The target is a DUF4891 domain-containing protein from Bacteroides.

Target sequence: MKAFLPLLLSFFFIISCQQHKEATISPIDEEDELQEEADSLPRATAIFWLDKYHMKELKKDDVLTFRTAKAKVIIRNDGTIELLSFVEQQSGNAQRYIRYRLKDFKVKKILMDNGYINPGEQYVQLRYIPALARRVK

Starting minibinder sequence: NEDDIKAAVEAVEIMKEAVDEVLEEHPKLDEEFKKRLRKKLEEKIKERGVKNPYMLRVLKELLKEVLEVVGSQGIFGQDQQ

A model of the two together, with the target as the first chain:
């Protein structure tokens, strides 16, 4: 089964794949698997996409799903992000990979200019692919 | 296999393009953004003739991830090329 499908159920659905008669891409029911901490405000989230520079390091059995790490960071005025700590313990691979991806990550200027993301110390969600965390050194 | 990984990378590039274009048109992370993103993605799938079932499934999962990030006022950043 392919690594971008997180569950065996996805594998079974592929077996019965439809032609291109699908009219639209429908979202599935939203549900945050995040623990509902007592934080009532939306929390900024960064996504570390799969990129072409690391695809050669993946193995065909790798599951390419996302995982979320909640972290305390400083977002600087130039959009760079300094990691202060993780809320929950993360594996050594996850910590190394997240720090690696943060080195060249910048919040998009348009989001900061419009006030959606503000600089300063805050909790954020960092979404990454664990398979890459295991492979990229 | 290599073909599947290549399809996944292409799906990511399509999604990045769609997000960037919608942000330029509508620089707000709200319900209208979500609506525009769904529409833009459908347009790109049609324009590029995406028919690979695995690639379509990856795009669906990526859309789910982006829509969740929009709900949390996501941080769409520029990482290494």

All structures and effects on binding described here are computed, and none has been tested by experiment.

Carrying L62Y and Q80N, the binder is predicted to attach to the target far more firmly than the starting design. In binder helix 3, Y62 keeps the leucine's packing against target W49 and F66 and adds a hydrogen bond to the backbone of target V63. In the tail, N80 largely gives up the glutamine's contact with target D104. New polar contacts also link binder D4 and Y54 to target K60, and binder L29 to target Y116. Tyrosine plausibly suits an aromatic patch with backbone at its rim, although neither replacement is tested alone. This variant becomes the parent, the design on which further replacements are made.

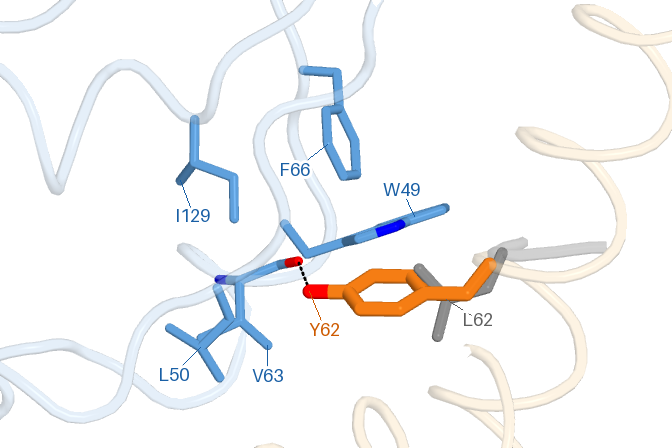
L62Y among target W49, V63 and F66, with the old side chain in gray, the new one in orange and target residues in blue. Throughout, dashed lines are the polar contacts of just the one model drawn; the discussion ignores those that don't recur across predictions.

The predicted affinity conferred by I5L, Y62L and G77L roughly equals that of the parent, which is retained. In helix 1, L5 rests on target M55 and L58 as isoleucine does. L62 keeps target W49 but loses F66 and the hydrogen bond to V63. In the tail, L77 replaces a loosely held glycine and settles among target A44, T45, A46, F105, V107 and I117. Opposing effects may cancel here.

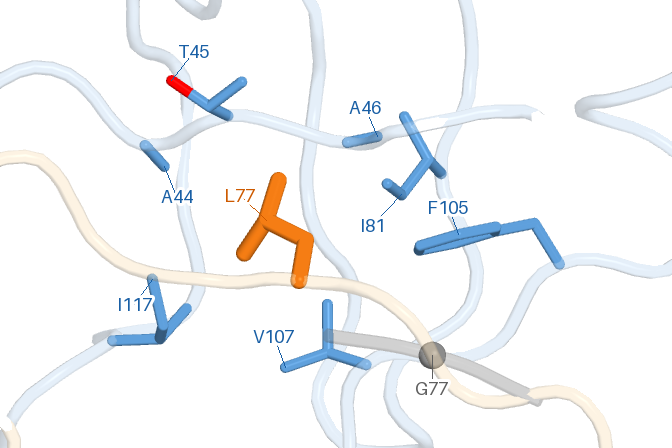
G77L near target T45, F105, V107 and I117, with the parent superimposed on the new pose.

In comparison to the parent, the binder carrying Q73M shows essentially no change in computed affinity. Q73, in the loop after helix 3, lies against target P42, whereas methionine only skims that region. The salt bridge from binder D4 to target K60 also disappears. A more hydrophobic side chain seems to offer little when it finds nothing to settle against, and it is not kept.

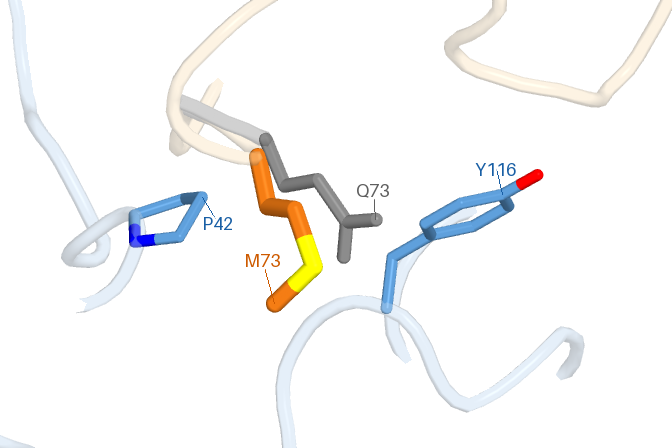
Q73M beside target P42 and Y116.

It would seem that A8N and E61H leave predicted affinity lower, so the parent stands. In helix 1, the small A8 just reaches target L50 and V63, while asparagine presses on both and on M55. In helix 3, H61 keeps the glutamate's contact with target L64. The pose shifts, and binder Y62 loses its hydrogen bond. A larger, polar group may fit this hydrophobic patch badly, though the histidine could also contribute.

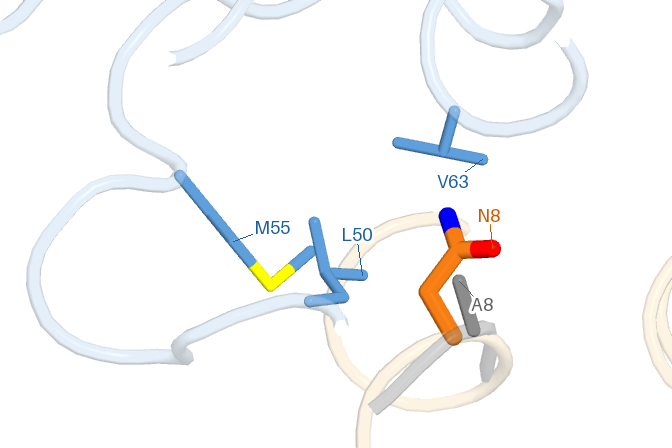
A8N with target L50, M55 and V63, the parent overlaid on the new pose.

The G77L variant shows better predicted binding and becomes the parent. Binder G77 makes only glancing contact with the target segment from F105 to K108, whereas leucine packs against F105. The gain comes despite the loss of a backbone hydrogen bond between binder F76 and target K108. Leucine probably buries hydrophobic surface that glycine cannot cover, and it may also make the tail less flexible.

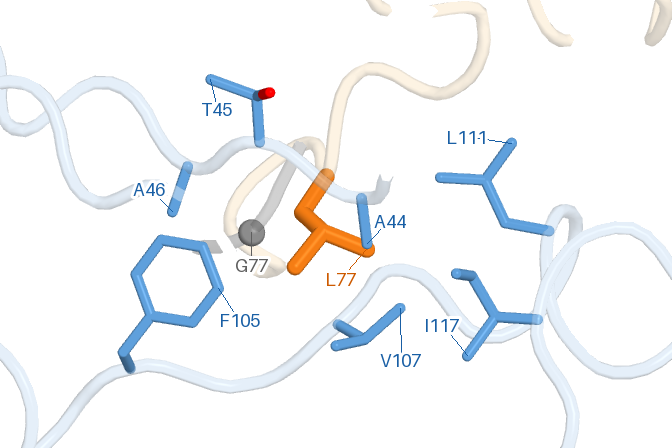
G77L near target A44, F105, V107 and I117, with the parent superimposed on the new pose.

Carrying V12S, E24D and F76P, the binder is expected to attach about as firmly as the parent. In helix 1, S12 trades the valine's contact with target W49 for a hydrogen bond to the backbone of L50. D24 forms a salt bridge with target K108, where the glutamate only grazes I110. In the tail, neither phenylalanine nor proline at position 76 engages the target much. The new polar contacts bring no evident net benefit, and the variant is set aside.

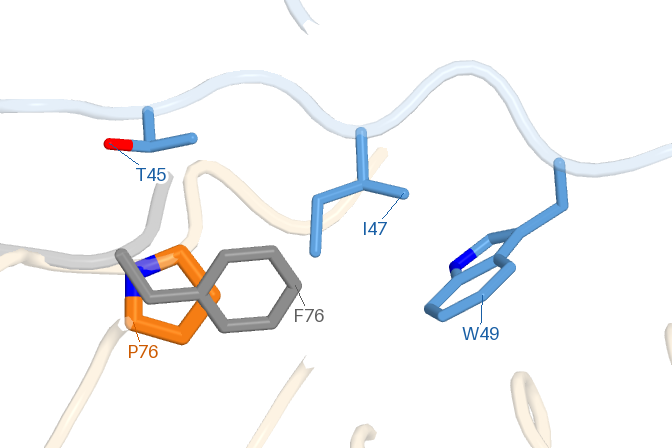
F76P beside target T45, I47 and W49.

The modeled affinity conferred by L23F trails that of the parent, so leucine stays. Near the end of helix 1, L23 lightly touches target I110 and L111, and phenylalanine makes fuller contact with L111. Binder E68 also gains a salt bridge to target R127. These added contacts do not explain the loss.

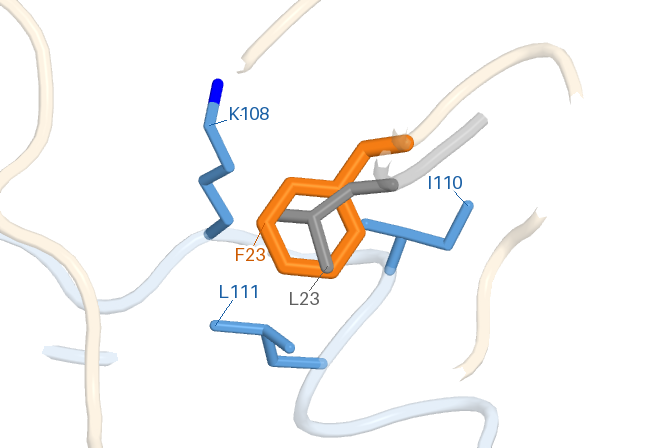
L23F next to target K108, I110 and L111.

In comparison to the parent, the binder carrying L77F shows a loss of predicted affinity and is not retained. Where the tail leucine sits against target F105, phenylalanine only brushes F105 and K108, and the pose shifts. The predictions thus favor leucine over both glycine and phenylalanine, which suggests that the site needs a hydrophobic side chain but accommodates a rigid ring poorly.

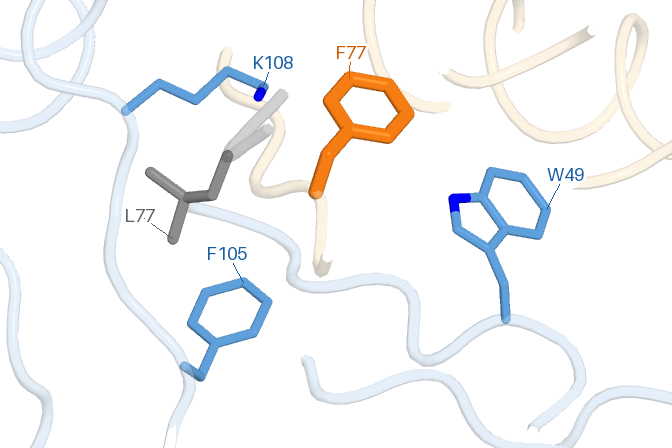
L77F with target W49, F105 and K108, the parent overlaid on the new pose.

It would seem that V9Y, E24D and I75V leave computed affinity about where it was. In helix 1, V9 contacts target K52 and M55, while tyrosine lies along L50, D51 and K52 and hydrogen-bonds to the D51 backbone. D24 finds no steady partner this time. In the tail, V75 loses the isoleucine's packing with target A44 and I117 and its backbone bond to T45. A gain in the helix may offset a loss in the tail, and the parent is unchanged.

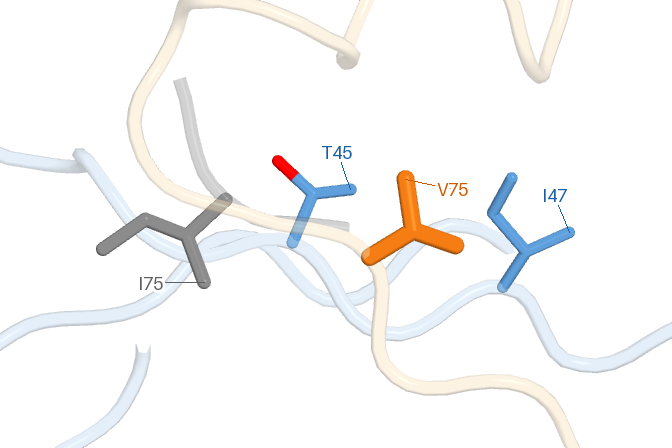
I75V near target T45 and I47, with the parent superimposed on the new pose.

The variant with V12W, Y62L and N80Q shows much poorer predicted binding and is discarded. W12 extends beyond the valine's partners, target W49 and L50, to F66 and I129. L62 loses the tyrosine's hydrogen bond and hardly reaches target F66, while Q80 makes closer contact with target K106. The pose shifts, and the salt bridge from binder R57 to target D61 is lost. Tryptophan may crowd the patch that Y62 normally occupies, but its effect cannot be separated from the others.

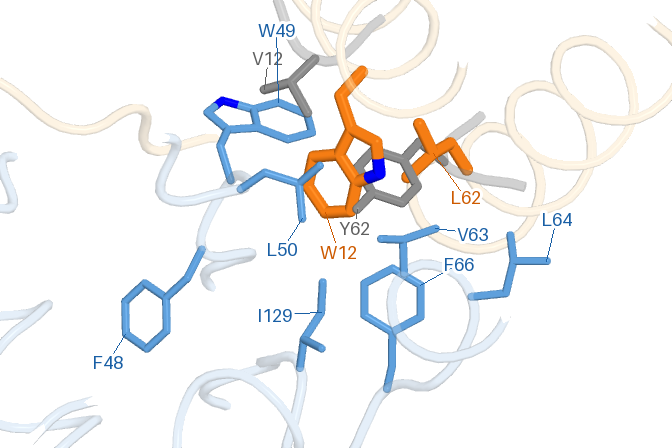
V12W and Y62L among target W49, L50, V63, F66 and I129.

Carrying I5L and I75V, the binder is predicted to attach with about equal firmness, and neither replacement is kept. L5 retains target M55 and adds L58. V75 gives up target A44 but lies against Y116 and I117, with backbone hydrogen bonds to both R43 and T45. Both positions appear to tolerate an exchange of similar aliphatic side chains.

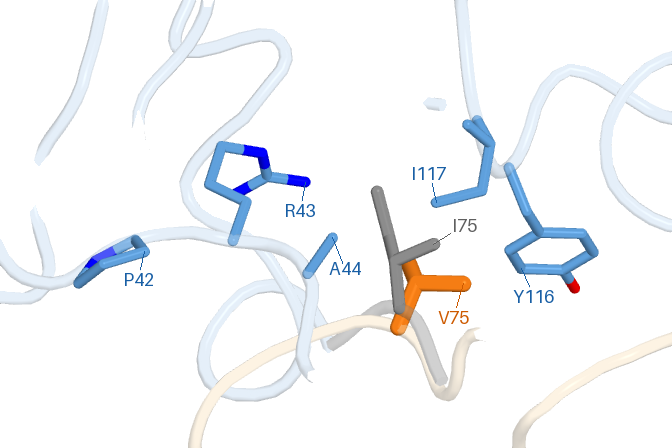
I75V beside target R43, A44, Y116 and I117.

The predicted affinity conferred by M15Y, K16I and F76I falls far below that of the parent, which stays. The binder adopts a different pose. In helix 1, Y15 lies on target W49 and M55, where methionine only skims W49, and I16 leaves the lysine's place on W49 for target K52, Y53 and K56. In the tail, I76 pairs with the backbone of target I47 and contacts Y116 and I117, unlike the loosely engaged phenylalanine. These contacts seem to belong to a less favorable arrangement, for which no single replacement can be blamed.

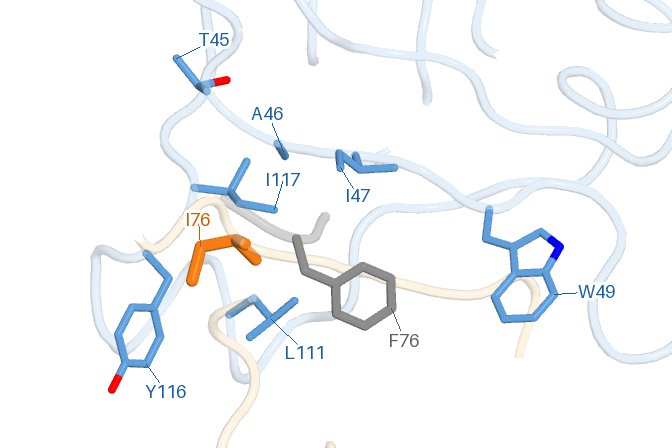
F76I with target I47, Y116 and I117.

In comparison to the parent, the binder carrying L29M and I75L shows little change in modeled affinity and is not adopted. In the loop after helix 1, M29 keeps target L111 and its own backbone's hydrogen bond to Y116, although it no longer packs against Y116. L75 preserves the isoleucine's contacts with target A44, T45 and I117 and adds Y116. Hydrophobic character and backbone bonding survive at both sites, which may explain the tolerance.

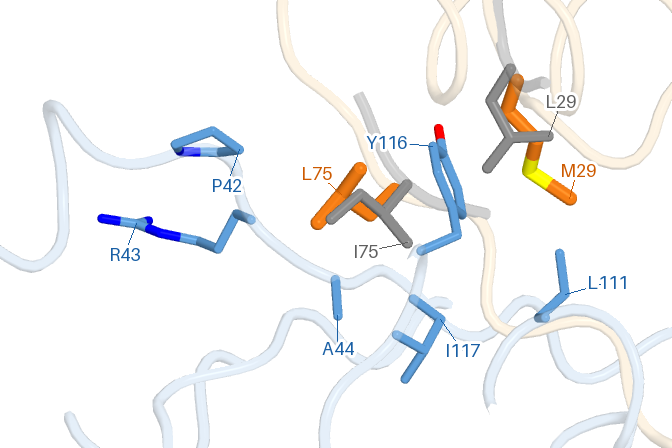
I75L and L29M near target A44, L111, Y116 and I117.

It would seem that V12S alone leaves predicted affinity about where it was, and the parent is retained. Serine gives up the valine's packing against target W49 and L50 and hydrogen-bonds to the L50 backbone. A small polar side chain apparently serves as well here as a small hydrophobic one, perhaps because its hydroxyl has a partner.

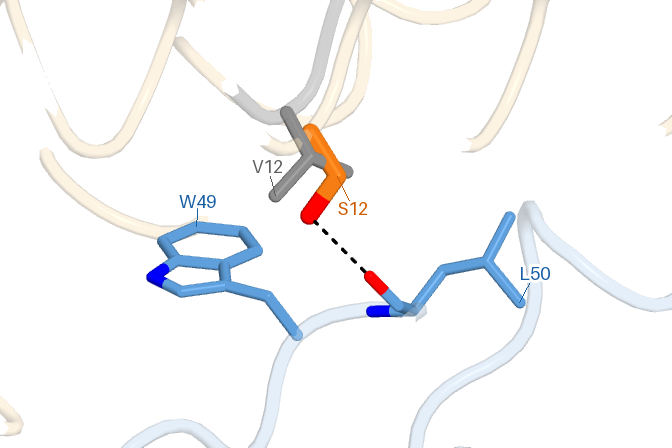
V12S beside target W49 and L50.

The variant with V12F and Y54W shows poorer computed binding and is dropped. Binder F12 contacts the same target residues as valine, W49 and L50. In helix 3, W54 spreads over target K60, V63 and L64 but loses the tyrosine's hydrogen bond to the K60 backbone. The pose shifts, and binder R57 loses its salt bridge to target D61. Extra bulk at either position may pull these polar contacts out of alignment.

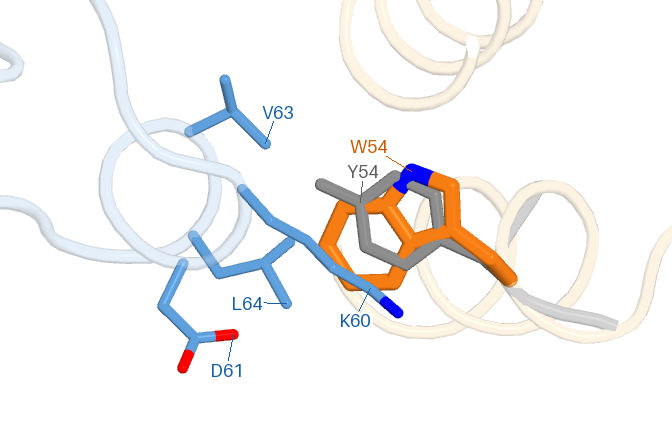
Y54W with target K60, D61, V63 and L64, the parent overlaid on the new pose.

Carrying Y62F and F76H, the binder is predicted to attach far less firmly, and the parent stands. F62 still rests on target W49 and F66 but lacks the hydroxyl that bonds to the V63 backbone. H76 meets target V107 and I117, whereas phenylalanine only grazes T45, I47 and L111. The pose shifts, and binder D4 and Y54 lose contacts with target K60. The hydroxyl may help hold helix 3 in place, though a polar histidine among hydrophobic residues could also be costly.

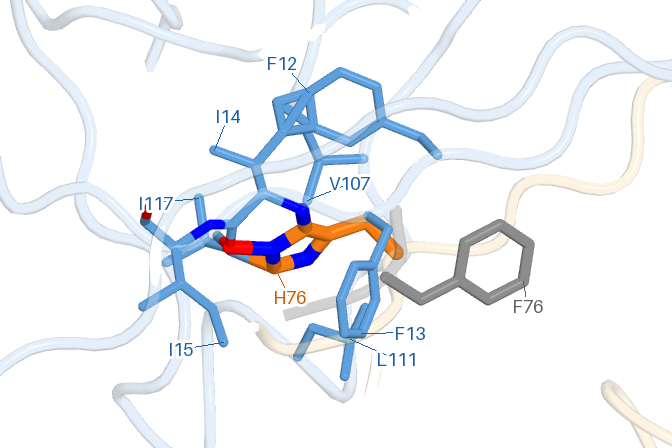
F76H near target V107, L111 and I117.

The expected affinity conferred by V9Y, V12S and P27G exceeds that of the parent, and all three replacements are kept. Y9 presents a larger surface to the valine's partners, target K52 and M55, and S12 again exchanges W49 packing for a bond to the L50 backbone. In the loop after helix 1, the proline's packing against target I110 and N114 gives way to a hydrogen bond from the G27 backbone to N114. The pose shifts, bringing binder A8 and Y62 against target V63 and binder I75 against target Y116. Since V12S alone is neutral and V9Y also occurs in a neutral variant, a more flexible loop may help the binder settle, but P27G is not isolated.

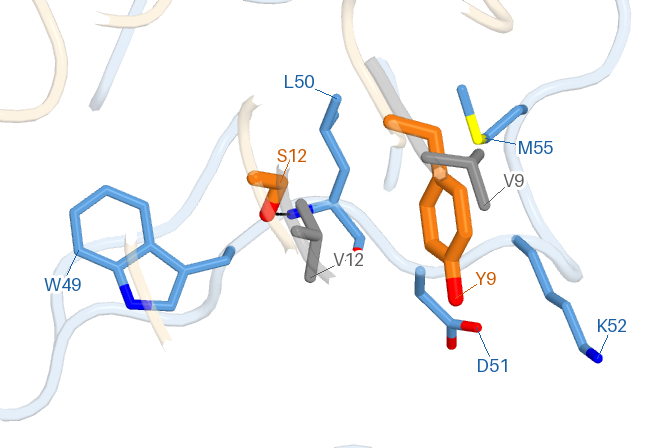
V9Y and V12S beside target W49, L50, K52 and M55.

In comparison to the new parent, the binder carrying I75V and F76P shows no appreciable change in predicted affinity, and neither replacement is kept. V75 preserves the backbone bonds to target R43 and T45 and the contacts with Y116 and I117, trading P42 and A44 for L111. P76 loses the phenylalanine's contact with target I47, and binder L29 leaves target L111. The ring at position 76 seems dispensable while the neighboring backbone stays paired.

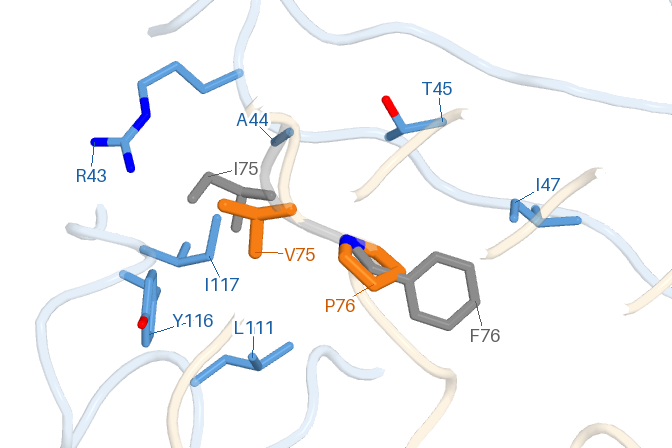
I75V and F76P among target R43, T45, I47, L111, Y116 and I117.

The best design overall carries V9Y, V12S, P27G, L62Y, G77L and Q80N. It is predicted to bind far better than the starting design, and its interface is modeled with confidence.

Final minibinder sequence: NEDDIKAAYEASEIMKEAVDEVLEEHGKLDEEFKKRLRKKLEEKIKERGVKNPYMLRVLKEYLKEVLEVVGSQGIFLQDNQ

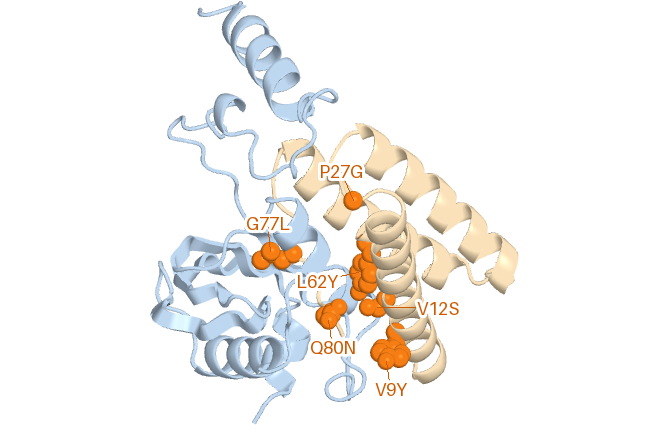
The final complex, with the target in pale blue, the binder in pale orange and the side chains that differ from the start as orange spheres.

The predictions favor a binder whose helices cover target W49, V63 and F66 while its tail pairs with the target backbone at R43 and T45. Binder position 62 appears best served by tyrosine, which offers both a ring and a hydrogen bond, although it is only tested alongside other replacements. The clearest preference is for leucine at position 77, against target F105. Position 75 accepts isoleucine, leucine or valine, and positions 5 and 29 tolerate similar hydrophobic exchanges. Small residues seem to suit positions 8 and 12, and Y9, S12 and G27 are favored as a set. Polar links from binder Y54 and R57 to target K60 and D61 also seem worth preserving.

The predictions disfavor phenylalanine at binder positions 23 and 77. Less certainly, because the replacements come in combination, they argue against large aromatics at 12, tryptophan at 54, removal of the hydroxyl at 62, A8N with E61H, M15Y with K16I, and histidine or isoleucine at 76. Several of these add local contacts while displacing the binder, so a new contact is best judged together with what it costs elsewhere in the interface.